The binder covers a patch of strands and adjoining loops on an FHA domain-containing protein from Cryobacterium zhongshanensis. This surface offers hydrophobic side chains, exposed backbone groups and several charged residues.

Target sequence: MEATRISARRARPWILETGDGVPVSLTSPVVFLGRNPAGSGEYPEAQLVAVADTGKTVSKSHARIELSNGVWTITDLRSTNGIVLIDGAGDERELVAGASALLTERFLLGELAARIFLES

Starting minibinder, 79 residues: QTVRDFAAAPDPETGLYKVILEAEDGSLAQLLAKKITLKELGDTYELTFTDKDGKTRTYTAPKKQISEMYLQAIKKAIQ

Structure prediction before any mutation:
């Protein structure tokens, strides 16, 4: 007997694209990003998104992103190569190691390009 | 006051808007707002809102720094 579950089919999911990889639907308000991310007991319902790291610049557990009321924040999990946020003009700024910030639509995990957007 | 970036979205639990401000030092602040207006002033955006206590607050950020996805959400919310 299969348990009844609440479907989120009508919610507009956020989408994460990394490099030339297949887009990933974000299904949790807490998402761990990395080459081989591990969750934590603090976030038992977190989604784990493994990214293709062909350039070998992405840490196993690189970043955590959190959604609250339509707004994403990103936290660097002491990654080796850091996180770069890219503003609307294409100007880059490096996030302070271990710090948090408002997530921009485009960003880098190390040298891996990433883009987050709301599915239309 | 000048900030690096700002975002706002409806908060269904309170019926207000949740406003998030990123200061130039990187710190984040969260406020609840009754109404929000957004004004485009040359190379800046100006976000004005009335907080839950009725006090008017105004913040500016350079257009080039603003996260486009949150800017569009603000514009949609105030229409």

All structures and effects of mutations here are inferred from computer predictions, not measured. Each mutant is built on the running best and compared with it.

## I20W

Binder I20, on strand 2, rests against target V71 and L102. True or false: I20W would boost affinity? True, predicted affinity goes up sharply. Tryptophan keeps both contacts and also reaches target S68, so its broad ring probably covers this largely hydrophobic patch more fully. This mutant becomes the running best.

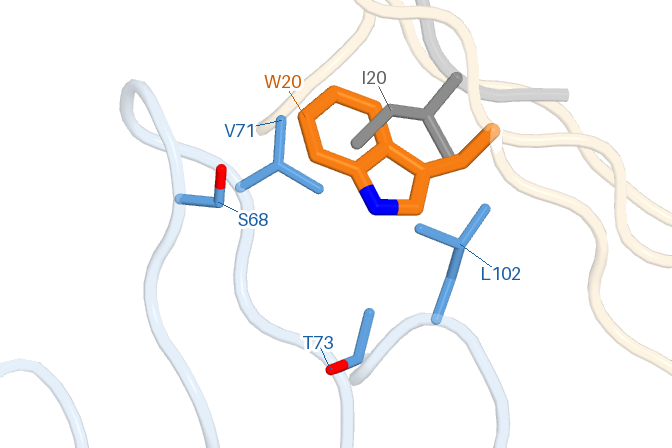
I20W, with the old side chain gray, the new one orange, and target S68, V71, T73 and L102 blue. Only one of the repeated predictions is pictured each time, with dashes for its possible hydrogen bonds; the discussion ignores those that don't recur across predictions.

## Q65E

Q65, in a binder loop, only grazes target D87. Does Q65E reduce affinity? Yes, predicted affinity falls steeply, and the mutation is dropped. No reliable bound arrangement emerges, but repulsion between the new carboxylate and D87 is a plausible cause.

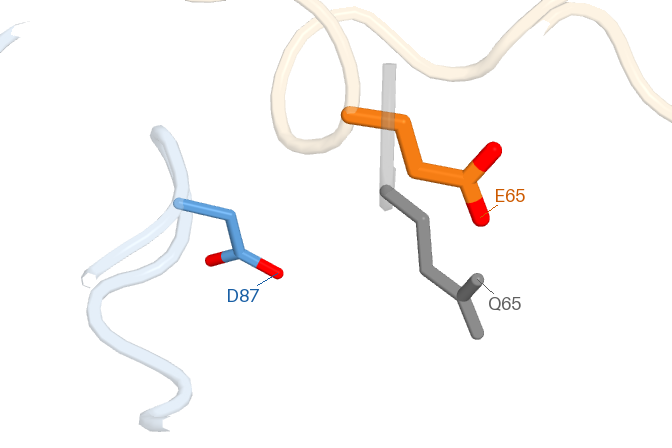
Q65E beside target D87.

## D5A/Y70L

Binder D5, on strand 1, lies against target L102. Binder Y70, on helix 1, touches target V71 and L102 and hydrogen-bonds to the backbone of W72 and L103. What does D5A/Y70L do to binding? Predicted binding becomes stronger, and both mutations join the running best.

A5 now just brushes target L102, L70 rests on it without the tyrosine's hydrogen bonds, and binder Q65 gains a hydrogen bond to target D87. Removing a charge beside a leucine may help, but neither mutation can be credited alone.

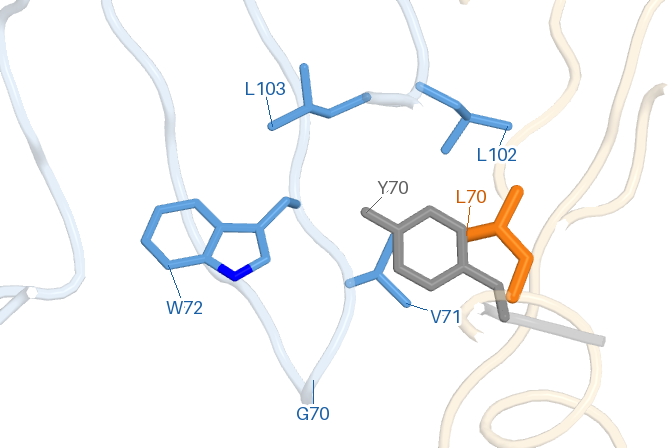
Y70L with target V71, W72, L102 and L103.

## W20Q

Binder W20 spans target S68, V71 and L102. True or false: W20Q would raise affinity? False; predicted affinity drops a long way, so tryptophan stays. The complex cannot be modelled with confidence. A polar, flexible amide is presumably a poor cover for valine and leucine.

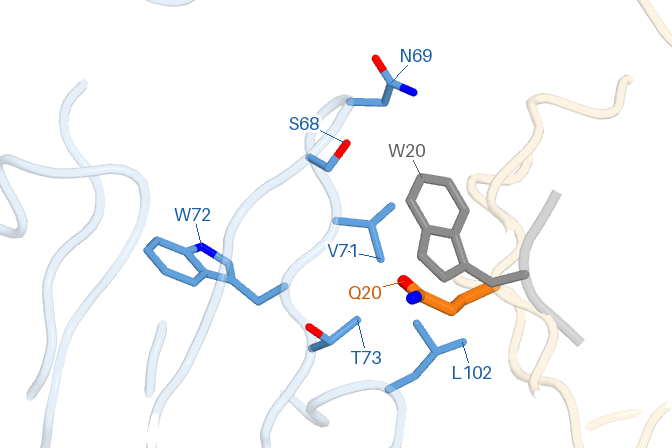
W20Q with target S68, V71, T73 and L102.

## A9N/K18G

On binder strands 1 and 2, A9 touches target N69, while K18 hydrogen-bonds to target S68 and N69. Does A9N/K18G lower affinity? Yes, by a wide predicted margin, and neither mutation is kept. The binder's placement becomes uncertain. Glycine cannot make lysine's side-chain bonds and tends to loosen strands, though the asparagine could also be responsible.

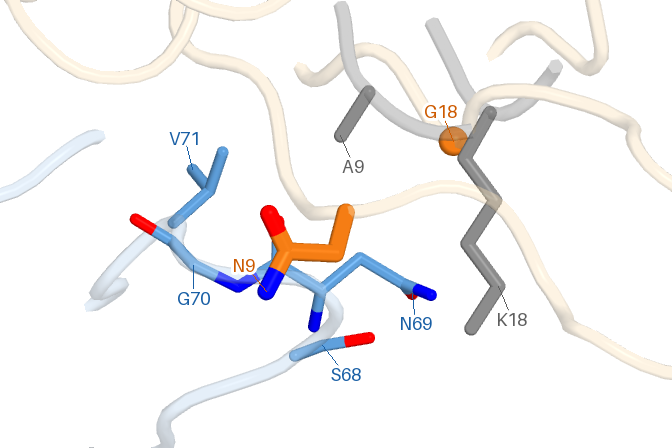
A9N/K18G laid onto the earlier design's pose, near target S68 and N69.

## A7S/L28F

Binder A7, on strand 1, nestles against target V71 and L102, and binder L28, on strand 3, against target T73, S100 and A101. What follows from A7S/L28F? Predicted binding becomes much weaker, and the pair is discarded. With no trustworthy complex to inspect, either a hydroxyl on a greasy surface or an oversized ring might be the cause.

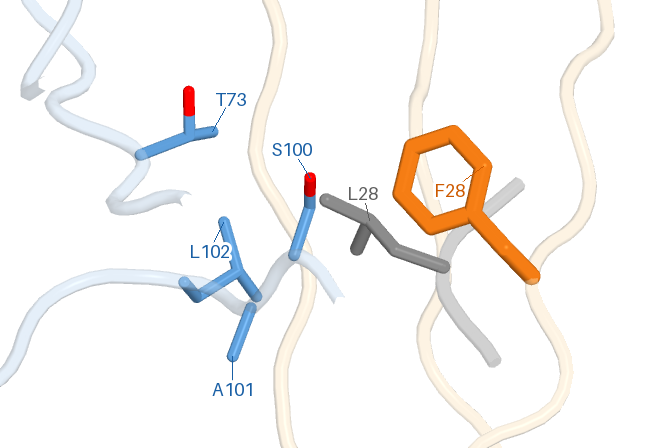
L28F laid onto the earlier design's pose, near target T73, S100 and A101.

## A9N

Binder A9, which sits against target N69, now changes alone. True or false: A9N would improve affinity? False; computed affinity goes far down, and alanine stays. Again no convincing complex forms, so this mutation is damaging even with binder K18 intact. Asparagine may simply need more room than the site allows.

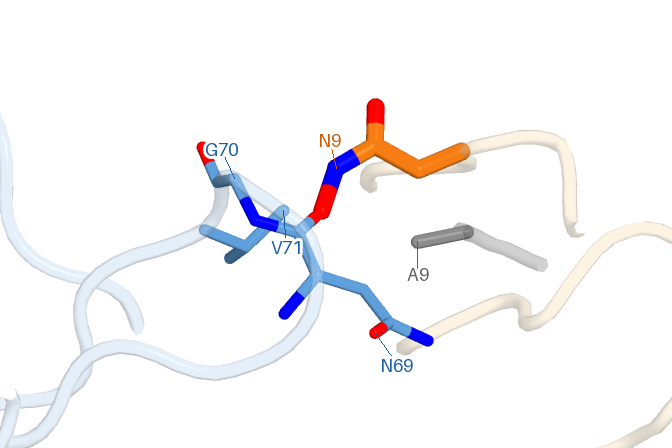
A9N beside target N69, G70 and V71.

## E68I

Binder E68, on helix 1, has no lasting contact with the target. Does E68I cost affinity? Yes, predicted affinity decreases greatly, and glutamate is retained. Isoleucine makes no lasting contact either, so the contacts do not explain the loss.

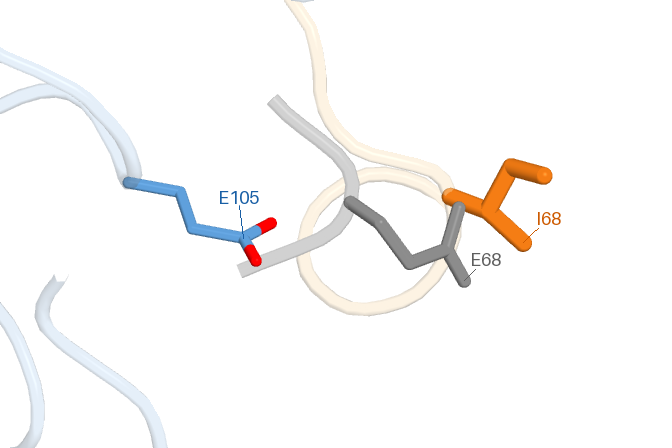
E68I near target E105.

## A8M/D11E

On binder strand 1, A8 skims target V71 and D11 skims target N69. How does A8M/D11E affect binding? Modelled binding becomes far weaker, and the running best stands.

M8 finds no stable partner, and E11 still only skims N69. Elsewhere, binder K18 and Q65 lose their hydrogen bonds to target N69 and D87, and binder K64 leaves target A89. This suggests a shift across the interface, which either mutation could cause.

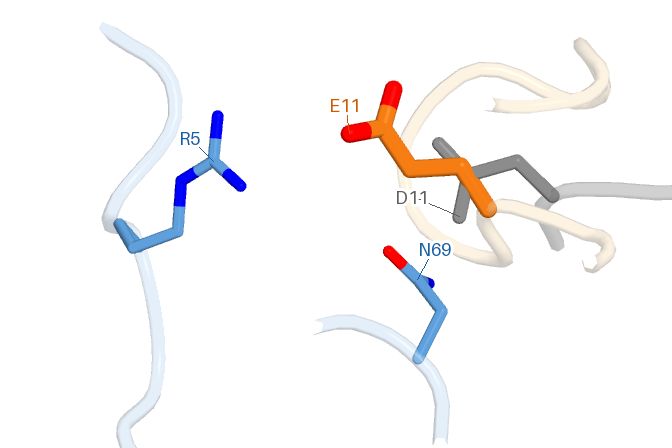
D11E near target R5 and N69, with the old binder laid onto the new pose.

## A5L

Binder A5 lightly touches target L102. True or false: A5L would strengthen binding? False; predicted affinity plunges, and alanine remains. The mutant has no dependable docked position. Leucine suits its neighbor chemically, so its bulk is the likelier problem.

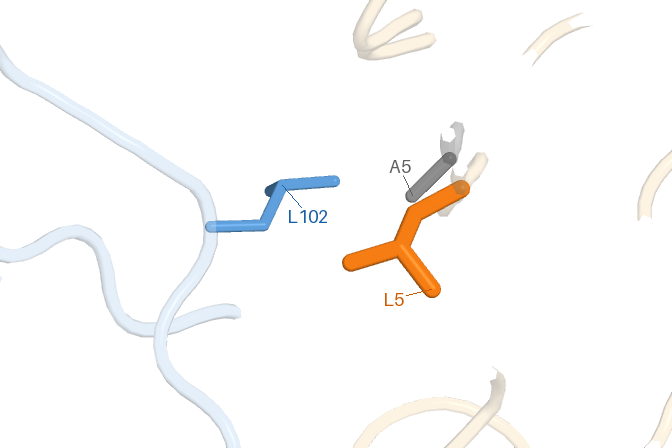
A5L beside target L102.

## E22I/L70M

Binder E22, on strand 2, forms a salt bridge with target R93, touches A101 and hydrogen-bonds to the backbone of L102. Binder L70 also leans on target L102. Does E22I/L70M reduce affinity? Yes, predicted affinity decreases sharply, and both mutations are set aside. The bound structure is uncertain. Isoleucine can make neither of glutamate's polar interactions, a likely cost, although methionine's share cannot be separated.

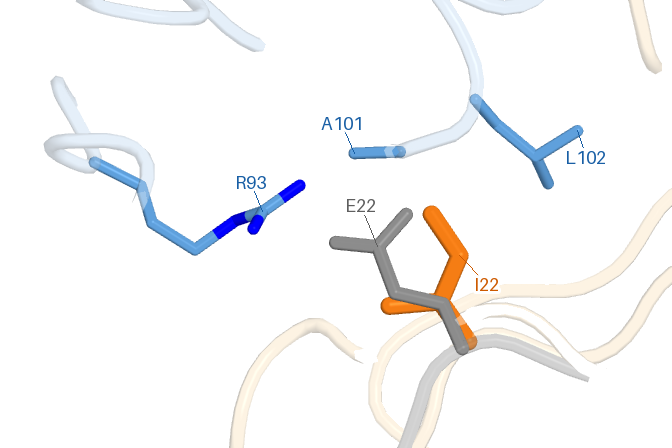
E22I with target R93, A101 and L102.

## L28S

Binder L28 lies across target T73, S100 and A101. What consequence does L28S have? Predicted binding becomes much weaker, so leucine stays. Serine holds none of those contacts, and binder K18 loses its hydrogen bonds to target S68 and N69. A short polar side chain seems unable to keep this part of the binder seated.

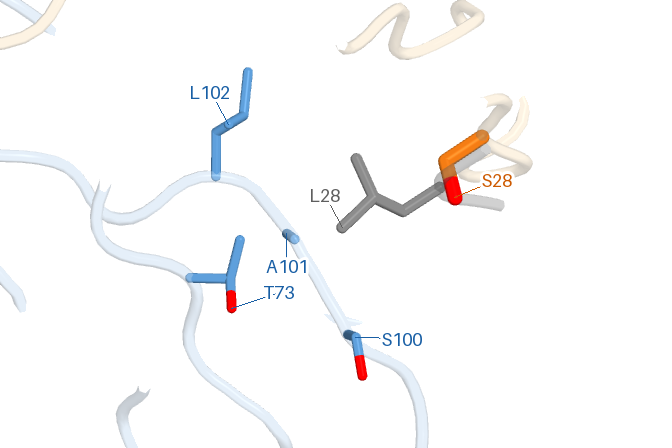
L28S with target T73, S100 and A101.

## F6W

Binder F6, on strand 1, makes only glancing contact with target L102. True or false: F6W would boost affinity? False; computed affinity goes down heavily, and the mutation is left behind. No clear binding mode emerges, and so faint an original contact does not explain why.

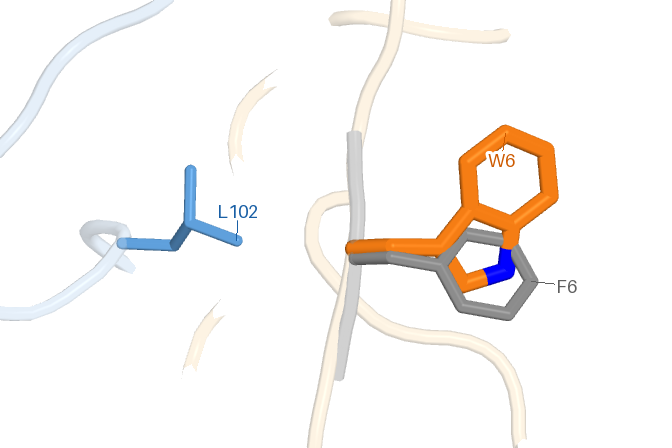
F6W near target L102.

## L28M

Return to binder L28 and its target neighbors T73, S100 and A101. Does L28M weaken binding? Yes, predicted affinity decreases, though less than with serine, and leucine is kept. Methionine reaches the same residues, but binder K64 loses touch with target A89. Leucine's branched shape may matter as well as its hydrophobicity.

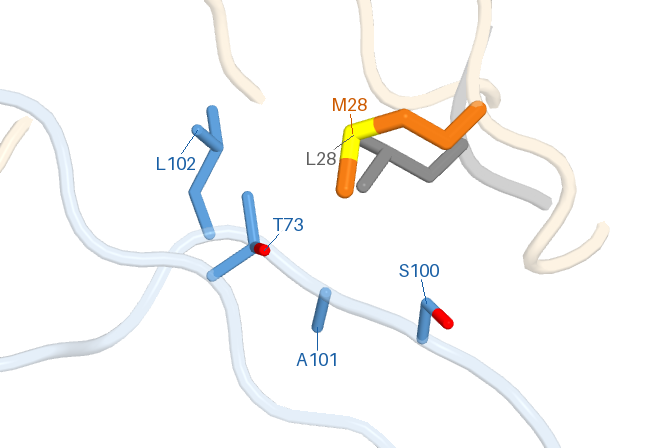
L28M with target T73, S100 and A101.

## M69Y

Binder M69, on helix 1, rests on target W14 and T104. What happens to binding with M69Y? It is predicted to become stronger, and this mutant becomes the running best.

Tyrosine contacts target W14, W72 and E105 and hydrogen-bonds to the backbone of W72 and L103, as binder Y70 once did. Target E105 now takes hydrogen bonds from binder S67 and the backbone of E68 and Y69. Binder L70 also reaches target V71, while binder K18 loses its bond to target N69. The gain probably comes from a side chain that can both cover surface and pair with exposed backbone.

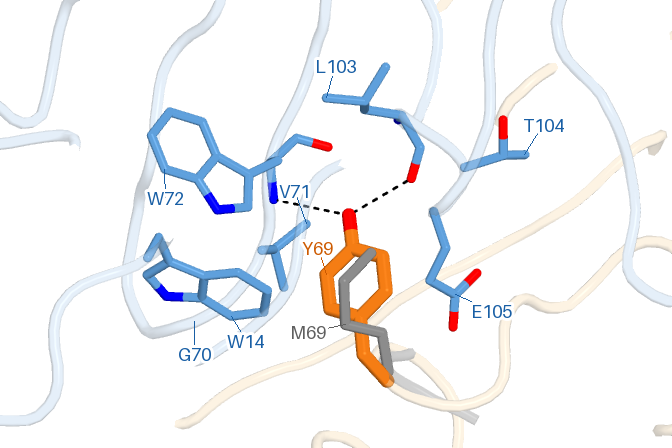
M69Y with target W14, W72, L103, T104 and E105.

## W20Y

Binder W20 still covers target S68, V71 and L102. True or false: W20Y would increase affinity? False; predicted affinity stays about level, and tryptophan is retained. Tyrosine keeps V71 and L102 and trades S68 for T73. Binder K18, L28 and K64 lose contacts with target S68, T73 and D87, respectively. Either aromatic ring apparently covers the hydrophobic patch well enough.

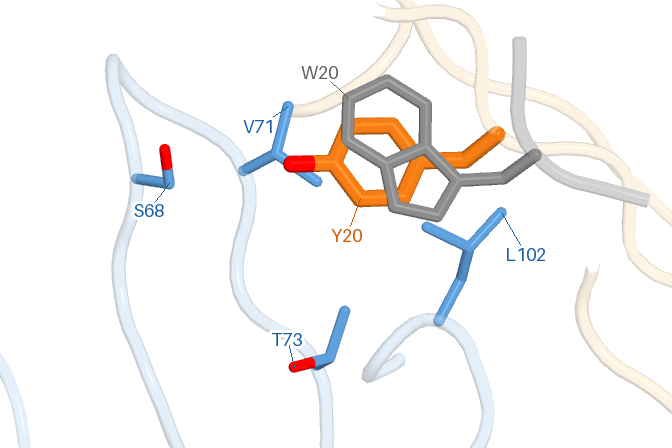
W20Y with target S68, V71, T73 and L102.

## What does this target want?

The best design overall carries D5A/I20W/M69Y/Y70L and is predicted to bind far more strongly than the start, with a confidently modelled interface.

Final sequence: QTVRAFAAAPDPETGLYKVWLEAEDGSLAQLLAKKITLKELGDTYELTFTDKDGKTRTYTAPKKQISEYLLQAIKKAIQ

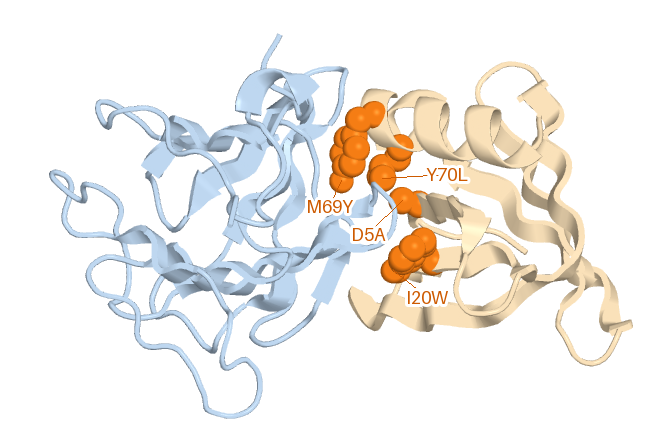
The final complex, with the target pale blue, the binder pale orange and the side chains of D5A/I20W/M69Y/Y70L as orange spheres.

The predictions favor an aromatic ring, tryptophan or tyrosine, at binder position 20 over target V71 and L102. They also favor tyrosine at binder 69, bonding to the target backbone, and leucine at binder 28, against target T73, S100 and A101. Alanine suits binder positions 5 and 9. Binder A7, K18, E22 and L70 make plausible supporting contacts, notably E22's salt bridge to target R93, but none is tested alone.

In the binder, the predictions disfavor glutamine at 20, serine or methionine at 28, added bulk at 5 or 9, and a negative charge at 65, near target D87. They also favor keeping binder F6 and E68, because a residue with little contact is not necessarily free to change.